Q: The target is the ribonuclease P protein component from Candidatus Wildermuthbacteria, with its residues written unprefixed: MLPKAYRLSRETDFRAVLKEHKGFREDGLFLKAKKKSGHSLRFGIVVGKNVSLRATKRNRFRRVVSEALQKKLLEIKEGYDAVLIALPKAELKSLAEAEAVLEKLLRKASLLKHNP

The starting antibody Fv, numbered sequentially along the heavy (H:) and light (L:) chains, is: VH: QVQLTESGPGLVAPSQSLSITCTVSGFSLEKDFIHWVRQPPGKGLEWLVVIEADGETYYNSALKSRLSISKDNSKSQVFLKMNSLQTDDTAMYYCARGRIMEYWGQGTTLTVSS VL: DIELTQSPATLSVTPGDSVSLSCRASQSVGIFFHWYQQKSHESPRLLIKYASRRDSGIPSRFSGSGSGTDFTLSINSVETEDFGMYFCQQAYDYPYTFGGGTKLEIK

Predicted starting complex, target first:
Amino acid sequence: MLPKAYRLSRETDFRAVLKEHKGFREDGLFLKAKKKSGHSLRFGIVVGKNVSLRATKRNRFRRVVSEALQKKLLEIKEGYDAVLIALPKAELKSLAEAEAVLEKLLRKASLLKHNP
Amino acid sequence: QVQLTESGPGLVAPSQSLSITCTVSGFSLEKDFIHWVRQPPGKGLEWLVVIEADGETYYNSALKSRLSISKDNSKSQVFLKMNSLQTDDTAMYYCARGRIMEYWGQGTTLTVSS
Amino acid sequence: DIELTQSPATLSVTPGDSVSLSCRASQSVGIFFHWYQQKSHESPRLLIKYASRRDSGIPSRFSGSGSGTDFTLSINSVETEDFGMYFCQQAYDYPYTFGGGTKLEIK
């Protein structure tokens, strides 16, 4: 899972991100992000029953996305709350696939740092 | 230049309560992270609490019932309150700034003794 | 709480020697792991962040490696200013925790 300091957990903060009009899609993932002041960076990961009716499959999907995101955290611009949403029937077969999808998605959203 | 300066009463009696103040400059207190860490004489470091950039607080569960953190942005100050002090609370107390504690104050000594 | 076990407790070396300090976490912390230096009568100073990244102004003779549970701080060609205490710290879950420290001292 993501480190505690990088988790978006409050329902009100979650809803504020979801109210953003602009979203970005890559394969089975959809991203919304809200600019914040300061240095915080927090992520929520949503995997609904439209991805799978099986809780074990949904939890595995969350873990794979979370692990891929963890590997990218240092490359992401600070000052955002973001939500990653699994699209209907989304499937990520490996960590490597999730990393590739996530990198493309973050680049589309202009959330990657230009220089480290 | 980022600076953090801790100040407190120095010496207190057991069972009393106190407040230790971290006064900051060179950054925006309301947009950043402040941690408190203590170090008993000759011993290691113990993390106590953080106030995060959005104002959320997380406490070391072993001490949570005795600690509270607050801040006054207009004074650029963060306060650590401790209740029910005992002699094993004797330590150097540091405040530190940043998600990963990049900047530390010089520390202030608290001695709890009768 | 996530325990961090540092080893060895003390390293006695001559300036110019290269050394490695170890820290083991009781559960995986990924790369959310930092190293601090503390010289006598000073505050801790961040050295290595996220397991392997030097903080600004840290000399290149310091390097960090590892992920998950096993982490190493390496000092290539120790200088006299490097003697002091070294602490590891995990920032994966609250409470954040520190290792017990390794003292680097002159032989």

A: Every structure and binding outcome here is a computational prediction, not a measurement.

Q: With H:E56M, is binding to the target tightened or loosened?

A: Tightened, by the look of the prediction. In CDR-H2, glutamate lies against R10 and forms a salt bridge with it. Methionine keeps only the packing, which may suit the long hydrocarbon stem of arginine. H:D32 also gains contact with H39, and L:Y92 with L2. This variant becomes the current lead.

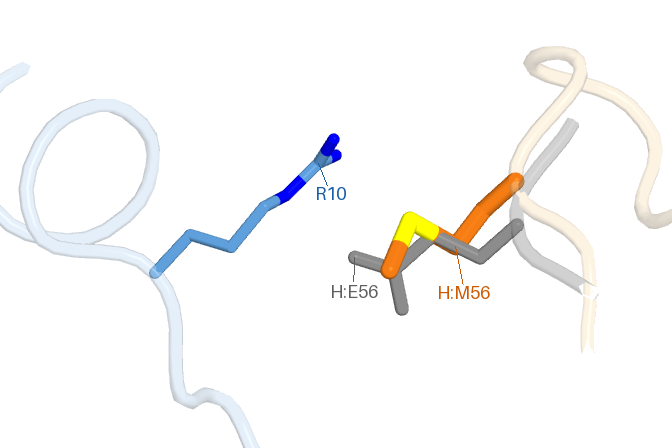
H:E56M beside R10, with the old side chain gray, the new one orange and the target blue. Dashes in these pictures mark polar contacts in a single prediction; only those that persist from model to model count as bonds in the text.

Q: If H:A53L, H:D54N, L:I31V and L:Y50E went in together, would the complex be more or less stable?

A: Less stable, as modelled. H:L53 gains contact with the G38–S40 loop, but H:N54 trades aspartate's salt bridges to R10 and R42 for a backbone hydrogen bond to R10. L:V31 loses a faint touch on L74, while L:E50 puts a charge against that leucine. The lost bridges are a plausible cost, though no mutation is isolated.

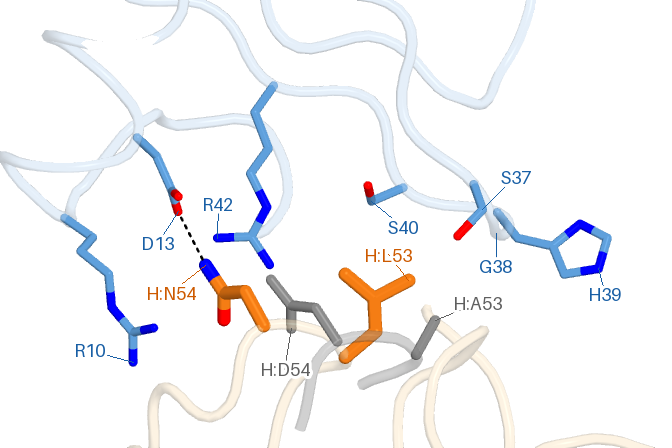
H:D54N and H:A53L near R10, R42 and the S37–S40 loop.

Q: Does L:D93Q compromise binding relative to the current lead?

A: Yes, the predicted loss is large. This CDR-L3 aspartate only grazes K4, and glutamine makes no lasting contact, which hardly explains so big a drop. Neighbouring L:Y92 loses its backbone hydrogen bond with K4 and its contact with L2, so aspartate may help position the loop.

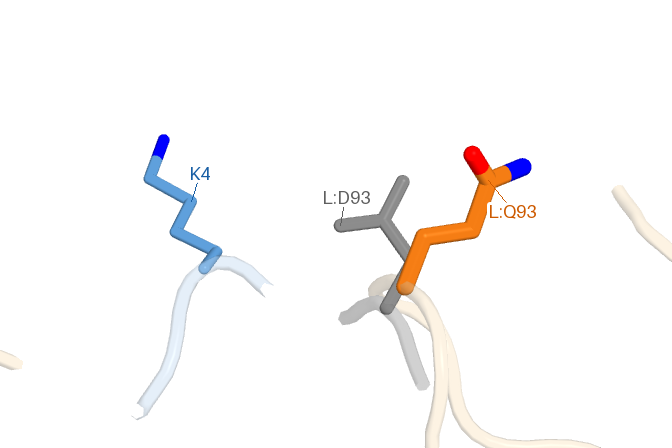
L:D93Q beside K4.

Q: I'm deciding whether to order L:Y50D. Does it bind better or worse than the current lead?

A: Worse; predicted binding drops. Both residues at this CDR-L2 position touch L74, but a small charged group is probably a poorer partner for leucine than an aromatic ring. The contacts of H:D32 with H39 and L:Y92 with L2 also disappear.

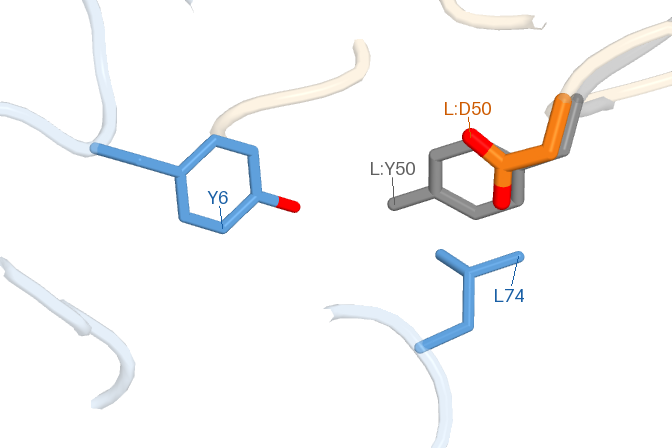
L:Y50D near Y6 and L74.

Q: Categorise H:D32S: affinity-enhancing, affinity-reducing or affinity-neutral.

A: Affinity-reducing, by prediction. Aspartate in CDR-H1 rests against H39, whereas serine has no steady contact, perhaps because it is too short to reach.

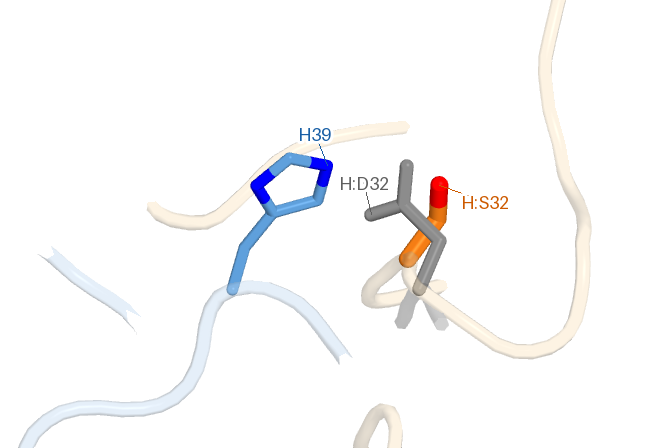
H:D32S beside H39.

Q: Does H:F33Y tighten or loosen binding?

A: It is predicted to loosen it. Phenylalanine in CDR-H1 sits against S40, while tyrosine only brushes it, and L:Y92 loses contact with L2. The added hydroxyl may keep the ring from settling against the target loop.

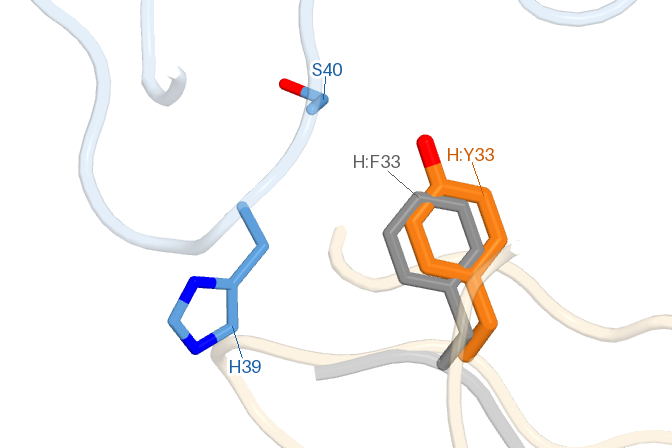
H:F33Y near H39 and S40.

Q: Would L:F32W make the complex more or less stable?

A: More stable, as computed. This CDR-L1 phenylalanine nestles among P3, Y6, Q70 and L73. Tryptophan extends the packing to L74 and hydrogen-bonds to Q70. In this setting, a larger ring with a hydrogen-bond donor seems to suit the mostly hydrophobic patch, although L:Y92 loses contact with L2. The mutation joins the current lead.

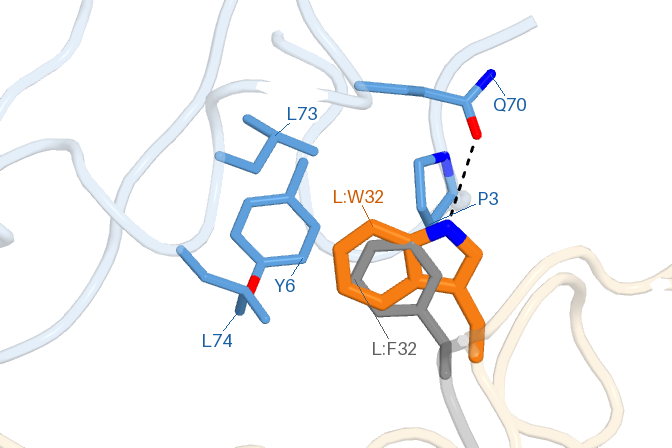
L:F32W among P3, Y6, Q70, L73 and L74.

Q: Does H:E30R compromise binding?

A: No, it matches the current lead in the prediction. Either residue merely skims S37 from CDR-H1, so reversing the charge probably matters little. Glutamate stays.

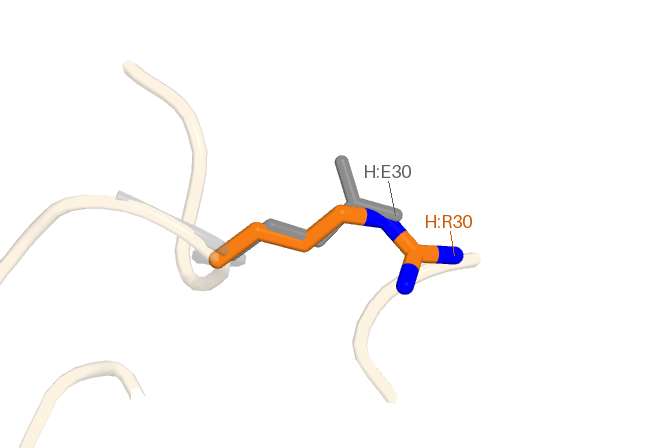
H:E30R, with no target residue close enough to draw.

Q: If I ordered L:Y92Q, should I expect better or worse binding?

A: Neither; expect about the same. Tyrosine in CDR-L3 covers P3 and hydrogen-bonds to the backbone of M1. Glutamine gives up P3 but bonds to the backbones of both M1 and L2, apparently an even trade. The main-chain bond with K4 persists, and the current lead keeps tyrosine.

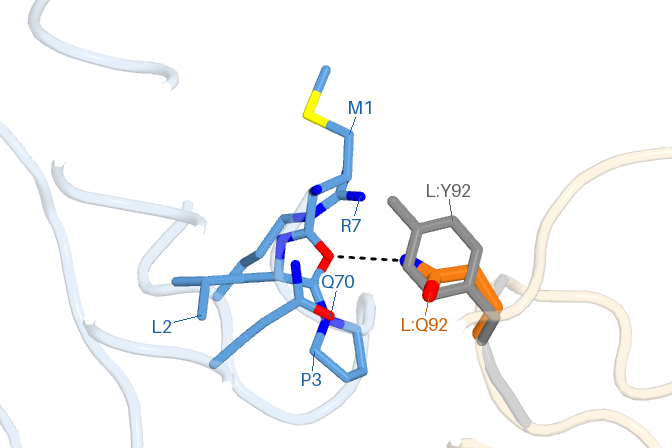
L:Y92Q beside M1, L2 and P3.

Q: How would you categorise L:Y92E?

A: Affinity-reducing, as modelled. Glutamate retains only the main-chain bond with K4, losing the contacts with M1 and P3. Unlike glutamine, its side chain cannot donate hydrogen bonds to backbone carbonyls, which may be why nothing makes up for the missing ring.

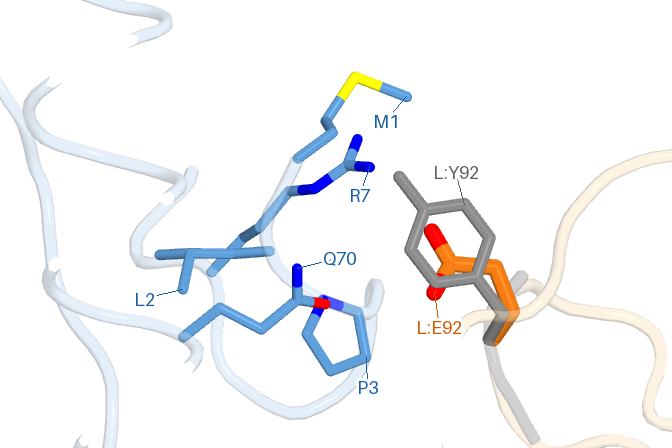
L:Y92E beside M1, L2 and P3.

Q: With H:Y58N, L:S52N, L:Y92W and L:Y94F together, is binding tightened or loosened?

A: Tightened, the prediction suggests. L:W92 exchanges the hydrogen bond to M1 for packing across M1, L2, P3 and Q70, keeping the main-chain bond with K4. L:F94 touches A5 as well as K4. H:N58 loses faint contacts with K4 and S9, and position L:52 stays clear of the target. Elsewhere, H:D54 gains a salt bridge with K36. Broader aromatic coverage of the target's N-terminus may explain the gain, but the credit cannot be divided. All four enter the current lead.

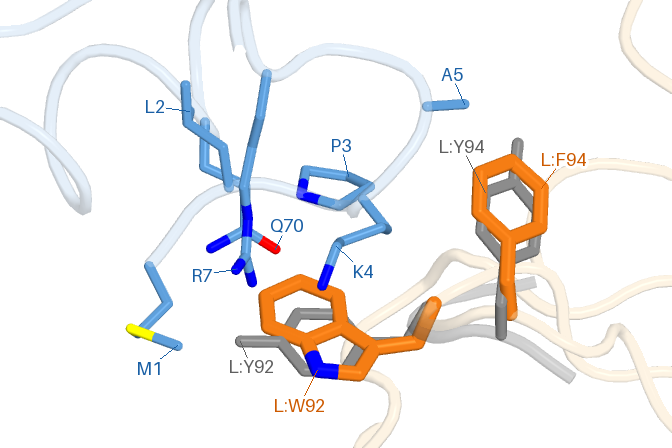
L:Y92W and L:Y94F along M1–A5 and near Q70.

Q: If H:R99L, L:Y50L, L:D93E and L:F94V went in, would the complex be more or less stable?

A: Far less stable, by prediction. In CDR-H3, leucine still touches Y6 but cannot make arginine's hydrogen bonds to Y6 and the H39 backbone. L:V94 loses K4 and A5, L:E93 loses a slight touch on K4, and L:L50 stays against L74. The binder shifts, and the salt bridges from H:E52 to R42 and H:D54 to K36 break. The blame cannot be pinned on one mutation.

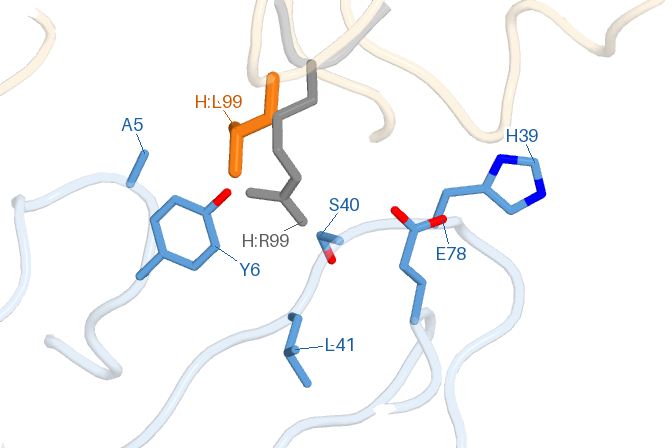
H:R99L near A5, Y6 and H39.

Q: Does combining H:D32Y, H:A53G, H:M56R and L:A91T compromise binding?

A: No, predicted binding is about level. H:Y32 keeps the H39 contact, H:G53 loses a light touch on S37, and L:T91 grazes P3 as alanine does. H:R56 lies against R10 and R42 and bridges to D13, but brings positive charge close to both arginines. H:D54 loses its bridges to R10 and K36, while H:R99 gains one to E78. Gains and losses may cancel, and none of these mutations is kept.

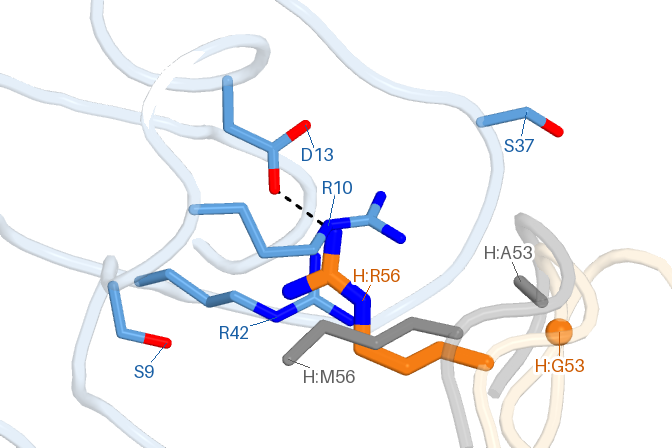
H:M56R and H:A53G near R10, D13, S37 and R42.

Q: Is L:R53K one to order: better or worse than the current lead?

A: Neither, it is predicted to be about the same. Both side chains are long and positive, and both only brush L74 from CDR-L2. Arginine stays.

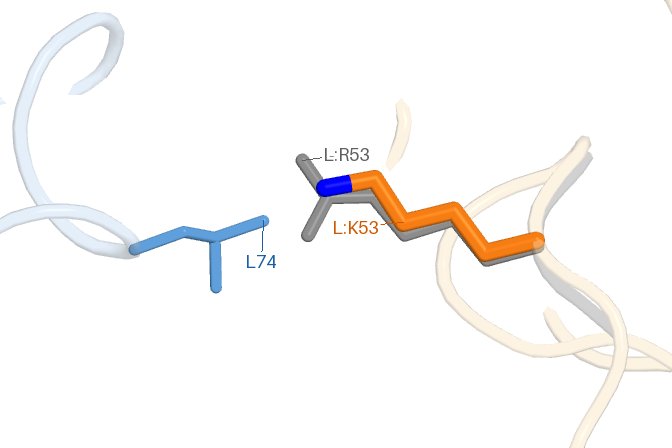
L:R53K near L74.

Q: Categorise H:K31Y, H:F33T, H:R99S and L:F94I together.

A: Affinity-reducing, as computed. H:Y31 touches S37 as well as G38, but loses lysine's main-chain bond with H39. H:T33 lets go of H39 and S40, H:S99 of Y6 and H39, and L:I94 keeps K4 but not A5. The H:D32 contact with H39 and the H:E52 bridge to R42 also go. The combined loss of grip around H39 is a likely cause.

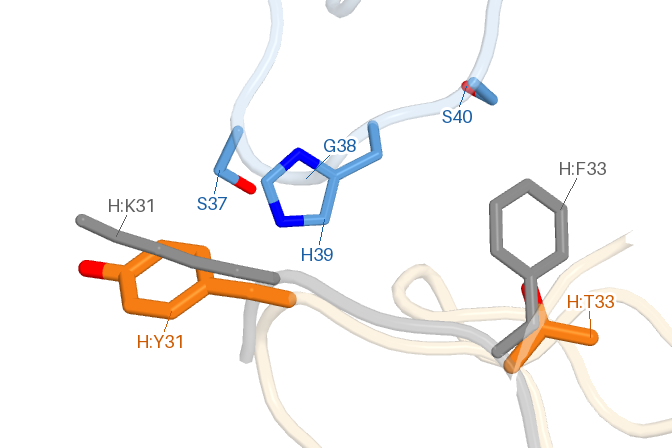
H:K31Y and H:F33T along S37, G38, H39 and S40.

Q: With H:E30S, is binding tightened or loosened?

A: Seemingly neither, in the model. Serine skims S37 just as glutamate does, which suggests again that this position is peripheral. The current lead is unchanged.

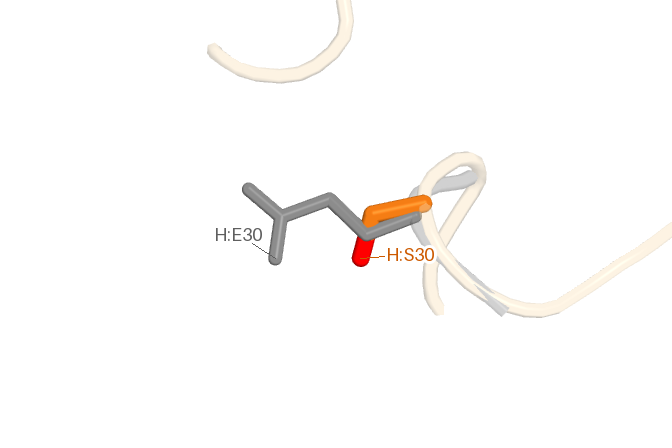
H:E30S, with no target residue near enough to show.

Q: Would L:W32F leave the complex more or less stable?

A: About equally stable, as predicted. Phenylalanine keeps P3, Y6, Q70 and L73, losing L74 and the hydrogen bond to Q70, while H:R99 gains a salt bridge with E78. Tryptophan's earlier advantage therefore seems to depend on its surroundings, which now include L:W92 against P3 and Q70. Tryptophan is retained.

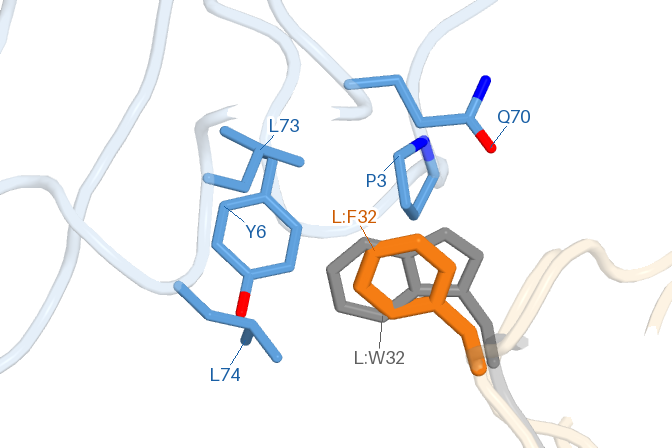
L:W32F among P3, Y6, Q70, L73 and L74.

Q: Which design comes out best overall?

A: The one carrying H:E56M, H:Y58N, L:F32W, L:S52N, L:Y92W and L:Y94F. It is predicted to bind far better than the start, with a confidently modelled interface. Its sequence is: VH: QVQLTESGPGLVAPSQSLSITCTVSGFSLEKDFIHWVRQPPGKGLEWLVVIEADGMTNYNSALKSRLSISKDNSKSQVFLKMNSLQTDDTAMYYCARGRIMEYWGQGTTLTVSS VL: DIELTQSPATLSVTPGDSVSLSCRASQSVGIWFHWYQQKSHESPRLLIKYANRRDSGIPSRFSGSGSGTDFTLSINSVETEDFGMYFCQQAWDFPYTFGGGTKLEIK

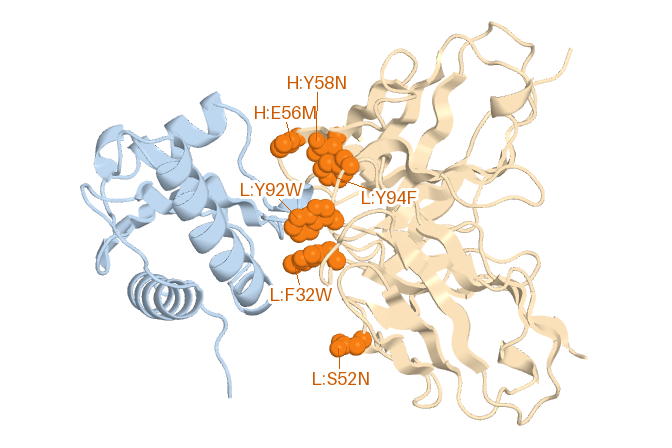
The final complex, with the target pale blue, the binder pale orange and side chains that differ from the start as orange spheres.

Q: What does this target want from a binder?

A: On the light chain, the predictions favor aromatic rings over the target's N-terminus and the Q70–L74 helix: tryptophan or phenylalanine at L:32, tyrosine at L:50 and, as part of a combined change, tryptophan at L:92 and phenylalanine at L:94. They also favor keeping L:D93, despite its slight direct contact.

On the heavy chain, they favor H:F33 against H39 and S40, a side chain at H:32 that reaches H39, and methionine over glutamate at H:56 beside R10. H:E52 and H:D54 supply acids for the basic cluster of R10, K36 and R42, and H:R99 links Y6 to the H39 backbone, though H:D54 and H:R99 are changed only in groups and H:E52 not at all. H:30 and L:53 tolerate the substitutions tried.

The predictions argue against acids at L:50 or L:92, glutamine at L:93, serine at H:32, tyrosine at H:33, and combinations that strip away the hydrogen bonds and salt bridges around H39 and R42.